Client: The target is ribonuclease E inhibitor RraB from Bacillales: MSETIEELRQRESLDLETINALKKEGSNFEKEHYLEHYFFLKTESSIEEIARRLNDMGYDLYEPNLVEEDQQELFMFKVAKKCFIEPDMIFETTKYLTELAIQFGGSASCYDGWETQVIK

The starting antibody Fv, numbered sequentially along each chain, is: VH: EVQLVESGAEVKKPGASVKVSCKASGYAMAQNFLHWVRQAPGQRLEWMGWIRVRSGRKKYSQKFQDRVTITRDTSASTAYMELSSLRSEDTAIYYCAREEFPEPDSDEIKSSDALDYWGQGTLVTVSS VL: QSALTQPASVSGSPGQSITISCTGTSSDVGSYRAVSWFQQHPGKAPKLMLYDDSNRASGVSSRFSGSKSGNTASLTISGLQAEDEADYYCSSQGSSGMLVFGGGTKLTVL

A model of the two together, with the target as the first chain:
């Protein structure tokens, strides 16, 4: 199962917003940035499946935290990796993470985007 | 630069509600966490909750969960904290703070909530 | 969740070193829970000094260092200066994913 066209457009629009905000703040795109990505997942099994794959790709894995959304417990699961920020690379990265969210979390919304610090 | 600018001081009567705003600039607020922390006069810092600005996902402190509502307006780069049923002990400075995960200096996997930028604080005074 | 335990006050003379402790449980300060430290001068918002147990925030003097052993985190300030006089707070993530602050420590420079 894959993203809908609407989900893809929204994801890439939000990625561009973040990239543009970093540009406005003078981030040095010639340097790698430490990108932190967020998943919200219902089960530990989903976390284990995603974590195994991302560990093999060199992501740093963070301990999941219990959270609540609409009276339902979720696990917030953060992964992070250094990369260069370039739109096409970001789009491919967030696409892959969203596909993992669909495959193992059951919904594209289980991937909740990324953040990083401005690097001068 | 990163800035969090909170709304002005407020004076409220017991039983009323207050809504404090926190406007962000200098970073991509839509993909960050924002926390609310309060400090009564001469007292310690108390965590109230966080919101993931992009999705509206949130977590509240058990102490405040029945009275606090944290919201956001991503188009205005603004988050809000509303506290209802005010009491005199709610007199405090209310801070918003950005959660950022600074680059780790080791290979250890850690859980970190680094509140690196804080608003200037909003004094809410509840008097009878 | 209980507050993390800090001494109410510590004092030192200019040029000396002091250490502020922050004690919790294995579910908040223990080996896999990151601790942050904040400095707060009167009338000001808290300022992040250390995160992830021992990492200095941007612009923080190397005089500030952190460590953690078991359920106790420590903030050490070497070469104590008058401007270090402030309140210091630790924080950690509790077992339910909520932030927990210590009760705060007032540092006096004599």
């Amino acid at each position: 199962m894959s993203e809908t066209i609407e989900e893809l457009r929204q994801r890439e629009s939000l990625d561009l917003e973040t990239i543009n905000a970093l540009k406005k703040e003078g981030s040095n795109f010639e340097k790698e940035h430490y990108l932190e990505h967020y998943f919200f997942l219902k089960t530990e099994s989903s976390i284990e499946e995603i974590a195994r794959r991302l560990n093999d790709m060199g992501y740093d894995l963070y301990e999941p935290n219990l959270v609540e959304e609409d009276q339902q417990e979720l696990f917030m699961f953060k992964v992070a990796k250094k990369c260069f920020i370039e739109p096409d690379m970001i789009f491919e990265t967030t696409k892959y993470l969203t596909e993992l969210a669909i495959q193992f979390g059951g919904s594209a919304s289980c991937y909740d985007g990324w953040e990083t610090q401005v690097i001068k | 630069e990163v800035q969090l600018v909170e709304s002005g001081a407020e004076v409220k009567k017991p039983g009323a509600s207050v809504k404090v705003s926190c406007k962000a600039s200098g970073y991509a607020m839509a993909q960050n966490f924002l926390h609310w922390v309060r400090q009564a006069p001469g007292q310690r810092l108390e965590w109230m909750g966080w919101i993931r600005v992009r999705s509206g996902r949130k977590k509240y402190s058990q102490k405040f969960q029945d009275r606090v509502t944290i919201t956001r307006d991503t188009s205005a780069s603004t988050a809000y904290m509303e506290l209802s049923s005010l009491r005199s002990e709610d007199t405090a400075i209310y801070y918003c703070a950005r959660e950022e995960f600074p680059e780790p200096d080791s290979d250890e996997i850690k859980s970190s909530d680094a509140l690196d930028y804080w608003g200037q604080g909003t004094l809410v005074t509840v008097s009878s | 969740q209980s507050a993390l335990t800090q001494p109410a006050s510590v004092s030192g003379s200019p040029g000396q070193s002091i250490t502020i402790s922050c004690t919790g449980t294995s579910s908040d300060v223990g080996s896999y829970r990151a601790v942050s430290w904040f400095q707060q001068h009167p009338g000001k918002a808290p300022k992040l000094m250390l995160y992830d147990d021992s990492n200095r925030a941007s612009g923080v003097s190397s005089r500030f260092s952190g460590s953690k052993s078991g359920n106790t985190a420590s903030l050490t300030i070497s070469g104590l200066q008058a401007e270090d006089e402030a309140d210091y707070y630790c924080s950690s993530q509790g077992s339910s994913g909520m932030l927990v602050f210590g009760g705060g420590t007032k540092l006096t420079v004599l």

Consultant: All structures here are modelled, and their effects on binding are predicted rather than measured.

Client: How do VH N32H and VH F101S affect the favourability of binding?

Consultant: It is predicted to go up, making this mutant the running best. VH Phe101 lies against target Tyr34, Glu36, Tyr62 and Lys78, whereas serine hydrogen-bonds to target Tyr38. VH His32 rests on target Glu115 without asparagine's hydrogen bond. Elsewhere, the VH Ser55 backbone gains a bond to target Asp112, and VL Gln93 loses one to target Asn65. Serine may suit these partly charged surroundings better than phenylalanine, but either mutation could be responsible.

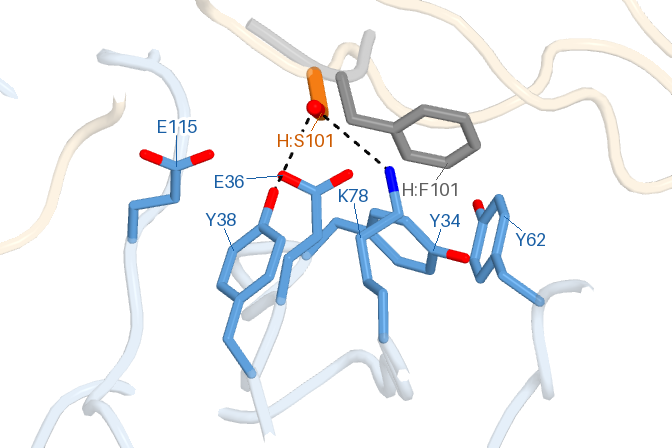
VH F101S, with the old side chain gray, the new one orange, and target residues including Tyr34, Glu36, Tyr38 and Lys78 blue. Here and below, any dashes link polar atoms that lie close in one sampled model; the description keeps to bonds found in a majority of the models.

Client: Does VL Y32D hurt binding?

Consultant: No, predicted binding is essentially unchanged, and the running best stays. VL Tyr32 touches and hydrogen-bonds to target Glu63, while aspartate makes no lasting contact. That interaction appears dispensable.

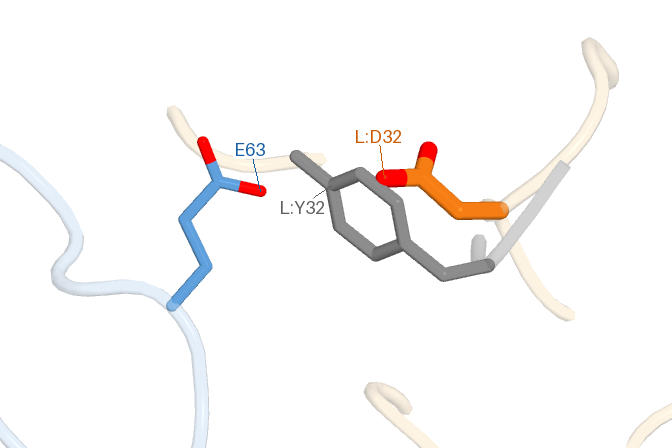
VL Y32D beside target Glu63.

Client: If we swap in VH R54K, does the binder hold on any differently?

Consultant: Yes, it is predicted to lose much of its hold. VH Arg54 lies against target Leu14, Asp112 and Gly113, forming a salt bridge with the aspartate. The lysine mutant has no reliable modelled placement. Since lysine keeps the charge, arginine's reach and flat guanidinium group probably matter too.

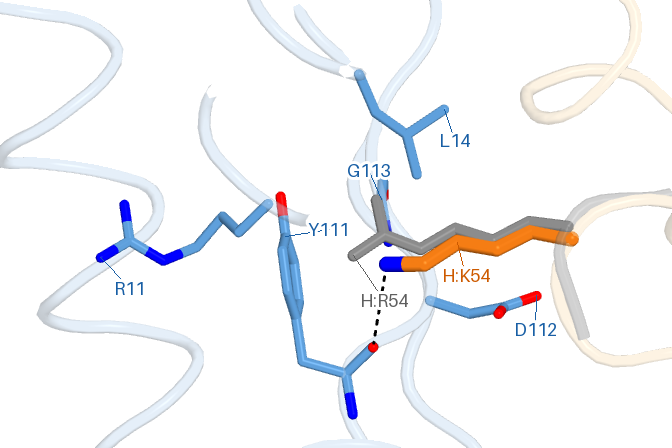
VH R54K with target Leu14, Asp112 and Gly113.

Client: Do VH S101V and VL Y32R make it a weaker binder?

Consultant: Yes, weaker in the prediction. Valine trades serine's hydrogen bond to target Tyr38 for contact with target Glu36, Glu115 and Thr116, and VL Arg32 lets go of target Glu63. The salt bridge from VH Glu103 to target Lys82 also disappears. Losing VL Tyr32 is tolerated in the aspartate mutant, so a nonpolar valine among carboxylates is a plausible cause, though the arginine may contribute.

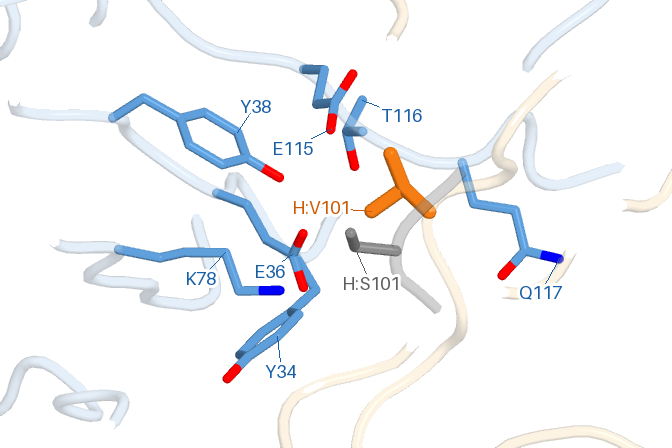
VH S101V with target Glu36, Tyr38, Glu115 and Thr116.

Client: Does the mutant with VH K58E and VH E100M retain less affinity than the running best?

Consultant: Yes, it is computed to retain less. VH Lys58 only grazes target Glu68, while VH Glu100 rests on target Gln117 and hydrogen-bonds to its backbone. The mutant's placement is uncertain. Methionine would likely forfeit that bond, and the new glutamate might repel target Glu68, but the effects cannot be separated.

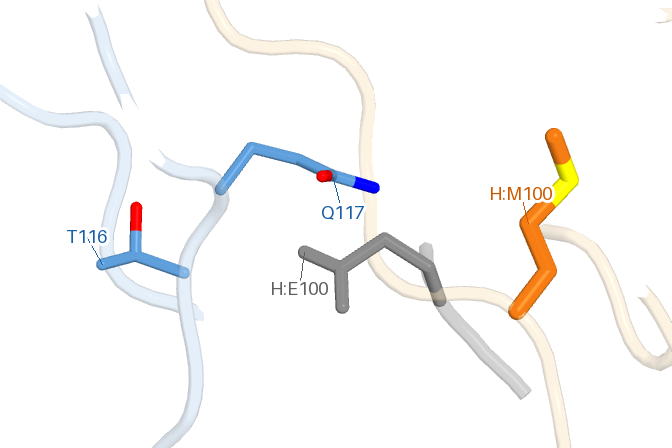
VH E100M beside target Thr116 and Gln117.

Client: Is binding better after VH S55N and VH S112Q, or not?

Consultant: No, it is predicted to be far worse. VH Ser55 hydrogen-bonds to target Asp112 through both backbone and side chain, whereas VH Ser112 has no regular partner. No dependable arrangement emerges for the mutant, so it is only an inference that the larger asparagine spoils a close fit.

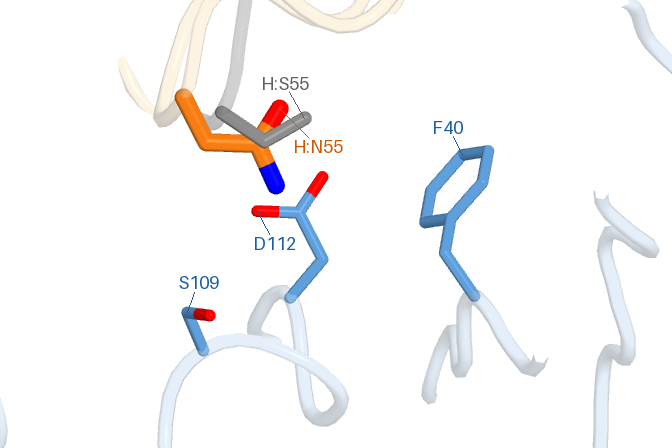
VH S55N laid onto the running best's pose, with target Phe40, Ser109 and Asp112.

Client: How is the favourability of binding affected by VH Y27M with VH S55D?

Consultant: It goes down sharply in the prediction. VH Tyr27 only brushes target Ala21 and Glu25, while VH Ser55 bonds directly to target Asp112. The new contacts are unclear, but aspartate would bring a negative charge beside that carboxylate and remove a hydroxyl donor. Both serine replacements suggest a sensitive position, although each comes with another mutation.

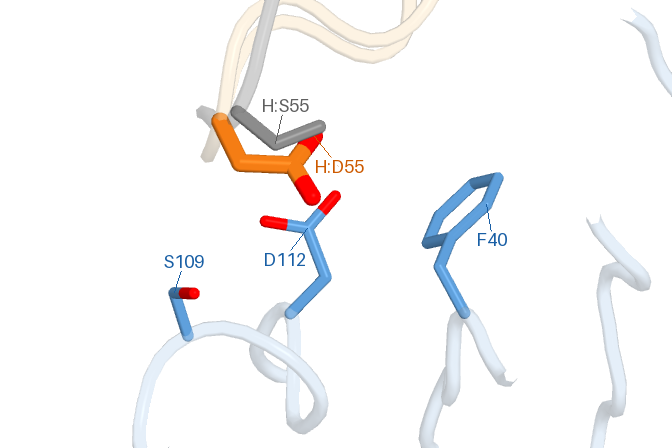
VH S55D superimposed on the running best's pose, with target Phe40, Ser109 and Asp112.

Client: Do VH G26K and VH S111V hurt binding?

Consultant: Yes, they are predicted to hurt it badly. VH Gly26 skims target Glu25, VH Ser111 has no consistent contact, and the mutant cannot be placed with confidence. The contacts do not explain the loss; a change in loop shape is one possibility.

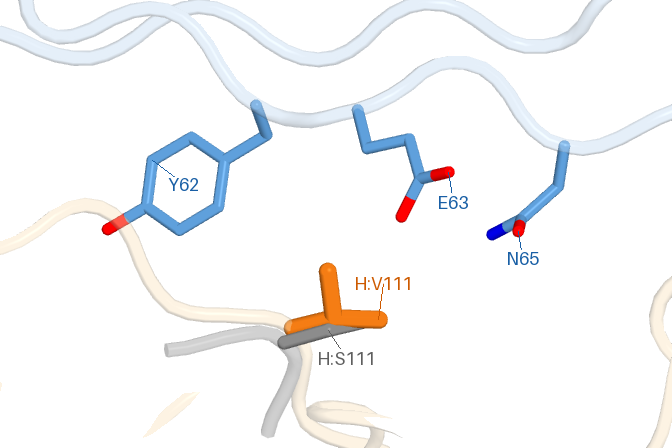
VH S111V with target Tyr62, Glu63 and Asn65.

Client: With VH S111Q, does the binder hold on any differently?

Consultant: Yes, it is expected to hold on far better, and this becomes the running best. Where serine has no steady partner, VH Gln111 hydrogen-bonds to the backbone of target Glu63. Its longer polar side chain seems to span a gap that serine or valine cannot. Meanwhile, target Glu115 gains a hydrogen bond from VH His32 and loses its salt bridge with VH Arg52.

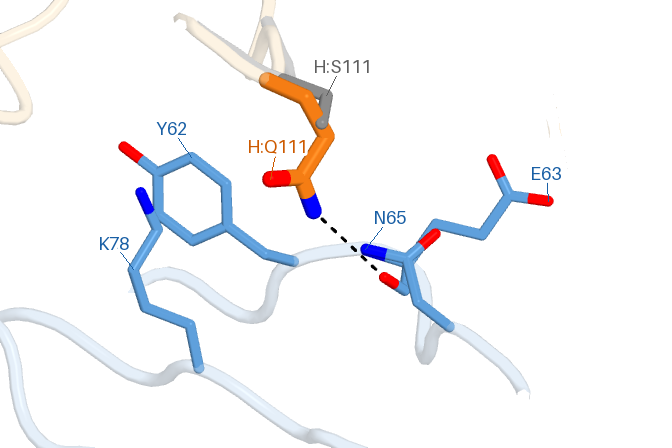
VH S111Q with target Tyr62, Glu63, Asn65 and Lys78.

Client: Might VH I109W make this a weaker binder?

Consultant: Yes, much weaker by prediction. VH Ile109 sits against target Asp60 and Tyr62, but tryptophan settles on target Tyr34 and Lys82 instead. VH His32 loses its bond to target Glu115, and VL Arg33 its salt bridge to target Glu63. The bulky ring probably cannot reproduce isoleucine's fit.

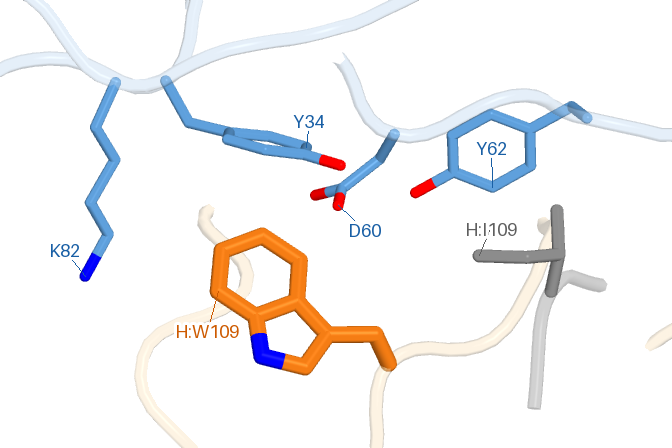
VH I109W with target Tyr34, Asp60, Tyr62 and Lys82, the old binder laid onto the new pose.

Client: Does VH A28V retain less affinity than the running best?

Consultant: Yes, its predicted affinity is far lower. VH Ala28 nestles against Glu17 and Thr18 on a target helix, while valine meets target Ala21 instead. Hydrogen bonds from VH His32 to target Glu115 and from the VH Glu103 backbone to target Gln117 also go. A branched side chain may be too large to sit so close to the helix.

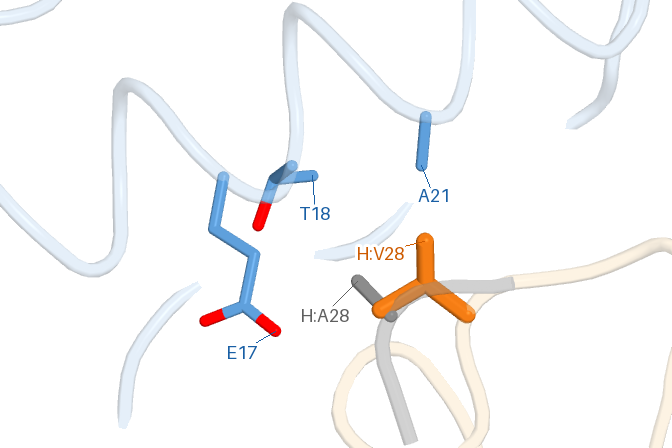
VH A28V with target Glu17, Thr18 and Ala21.

Client: Is binding better after VH R52H, or not?

Consultant: No, computed binding is far worse. VH Arg52 lies against target Tyr38 and Phe40 and grips target Asp112 with a salt bridge and a hydrogen bond to its backbone. The mutant finds no convincing placement. Histidine, shorter and mostly neutral, presumably lacks the reach and charge needed here.

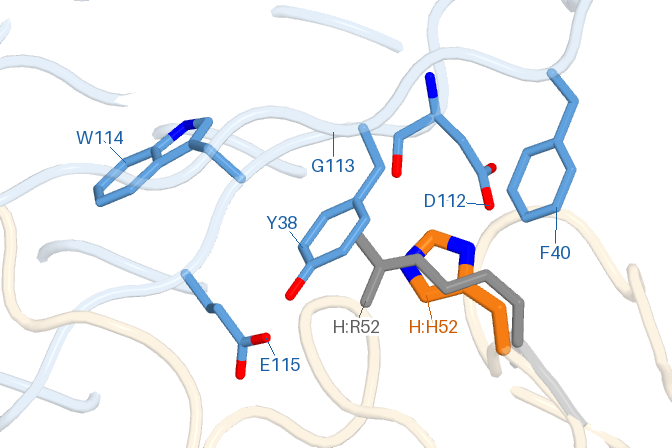
VH R52H laid onto the running best's pose, with target Tyr38, Phe40 and Asp112.

Client: What do VH K110R and VL Q93L do to the favourability of binding?

Consultant: It is predicted to go down. Lysine and arginine alike just graze target Tyr62, and leucine gives up glutamine's faint contact with target Asn65. The cost may be indirect: VL Arg33 loses its salt bridge to target Glu63, and VH Ser101 switches its hydrogen bond from target Tyr38 to Glu36.

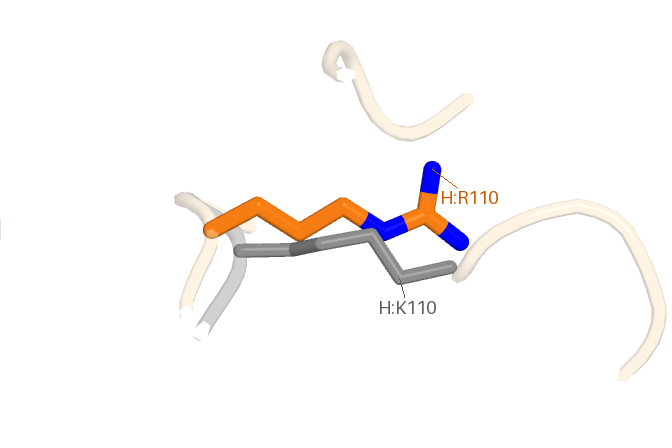
VH K110R, with no target residue near enough to draw.

Client: Does VH I109W together with VH S112D hurt binding?

Consultant: Yes, predicted binding suffers greatly. Tryptophan leaves target Asp60 and spreads over target Leu61, Tyr62, Glu63, Pro64 and Phe77, while VH position 112 has no stable contact before or after. VL Arg33 again loses its salt bridge, and the broader packing apparently does not compensate.

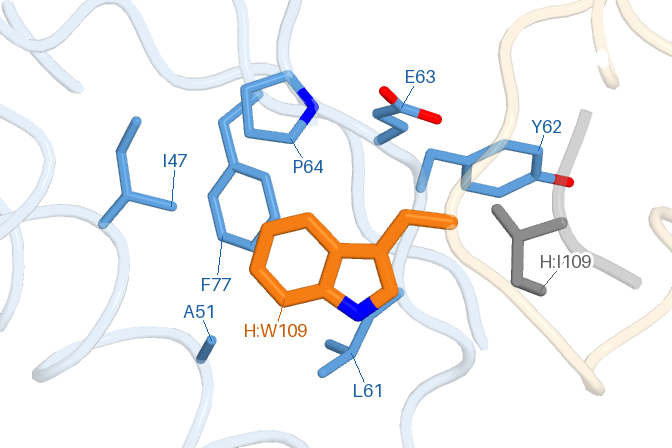
VH I109W with target Leu61, Tyr62, Pro64 and Phe77, the old binder overlaid on the new pose.

Client: If we swap in VH I109W and VH D116E, does the hold change?

Consultant: Yes, the modelled hold is far weaker. Tryptophan covers that same patch plus target Ala51, while neither acid at VH position 116 steadily engages the target. The binder shifts, pulling VH Ala28 off target Glu17 and Thr18 and breaking the bond from VH Gln31 to target Thr18. Tryptophan, already harmful alone, is the likeliest cause.

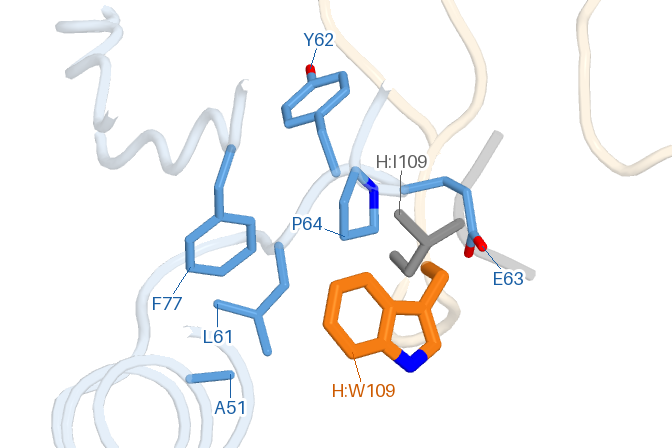
VH I109W with target Ala51, Leu61, Tyr62 and Phe77, the old binder laid onto the new pose.

Client: Does the mutant with VL Q93L and VL G97I retain less affinity than the running best?

Consultant: No, it is predicted to have more, and both mutations are kept. VL Gly97 scarcely reaches target Asn65, but isoleucine fits against target Asn65, Val67 and Met76, while VL Leu93 again loses glutamine's light touch. VH Ser101 gains hydrogen bonds to target Glu36 and Glu115, although VH His32 loses its bond to the latter and VH Phe33 leaves target Met76. Covering the hydrophobic valine and methionine plausibly explains the gain, but G97I is never tested alone.

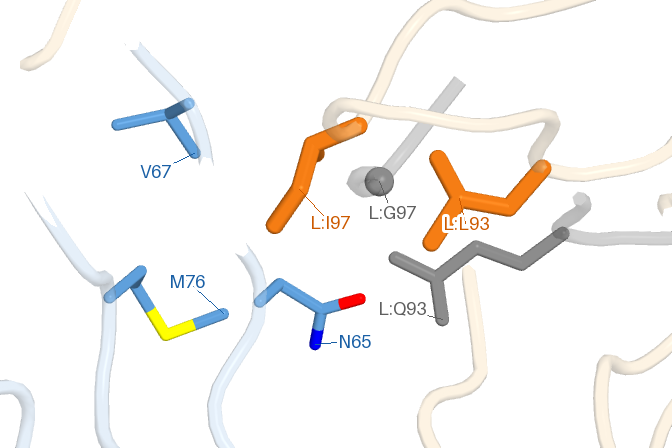
VL G97I and VL Q93L with target Asn65, Val67 and Met76.

Client: Which design is best overall?

Consultant: The one carrying VH N32H, F101S and S111Q with VL Q93L and G97I. It is predicted to bind far better than the start, with a confidently modelled interface. Its sequence is: VH: EVQLVESGAEVKKPGASVKVSCKASGYAMAQHFLHWVRQAPGQRLEWMGWIRVRSGRKKYSQKFQDRVTITRDTSASTAYMELSSLRSEDTAIYYCAREESPEPDSDEIKQSDALDYWGQGTLVTVSS VL: QSALTQPASVSGSPGQSITISCTGTSSDVGSYRAVSWFQQHPGKAPKLMLYDDSNRASGVSSRFSGSKSGNTASLTISGLQAEDEADYYCSSLGSSIMLVFGGGTKLTVL

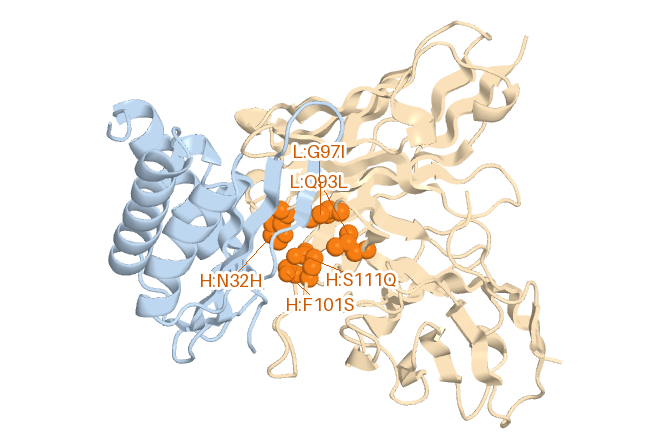
The whole final complex, with the target pale blue, the binder pale orange and side chains that differ from the start as orange spheres.

Client: So what does this target want from a binder?

Consultant: The predictions favour surrounding target Asp112 with VH Arg52, Arg54 and Ser55: long, charged side chains and a small hydrogen-bond donor. They favour a small VH Ala28 against the helix, where VH Gln31 bonds to target Thr18, and a moderately sized hydrophobic VH Ile109 on target Asp60 and Tyr62.

The clearest gain comes from a longer polar residue, glutamine, at VH position 111, although its bond to target Glu63 is not among the final design's main contacts. Paired mutations also support a small polar residue at VH position 101, near target Glu36 and Lys78, and a hydrophobic one at VL position 97, over target Val67 and Met76.

The predictions argue against lysine at VH position 54, histidine at 52, valine at 28 and tryptophan at 109, and less directly against replacing VH Ser55. Keeping a charge or adding bulk is not enough when the side chain's shape does not suit the site.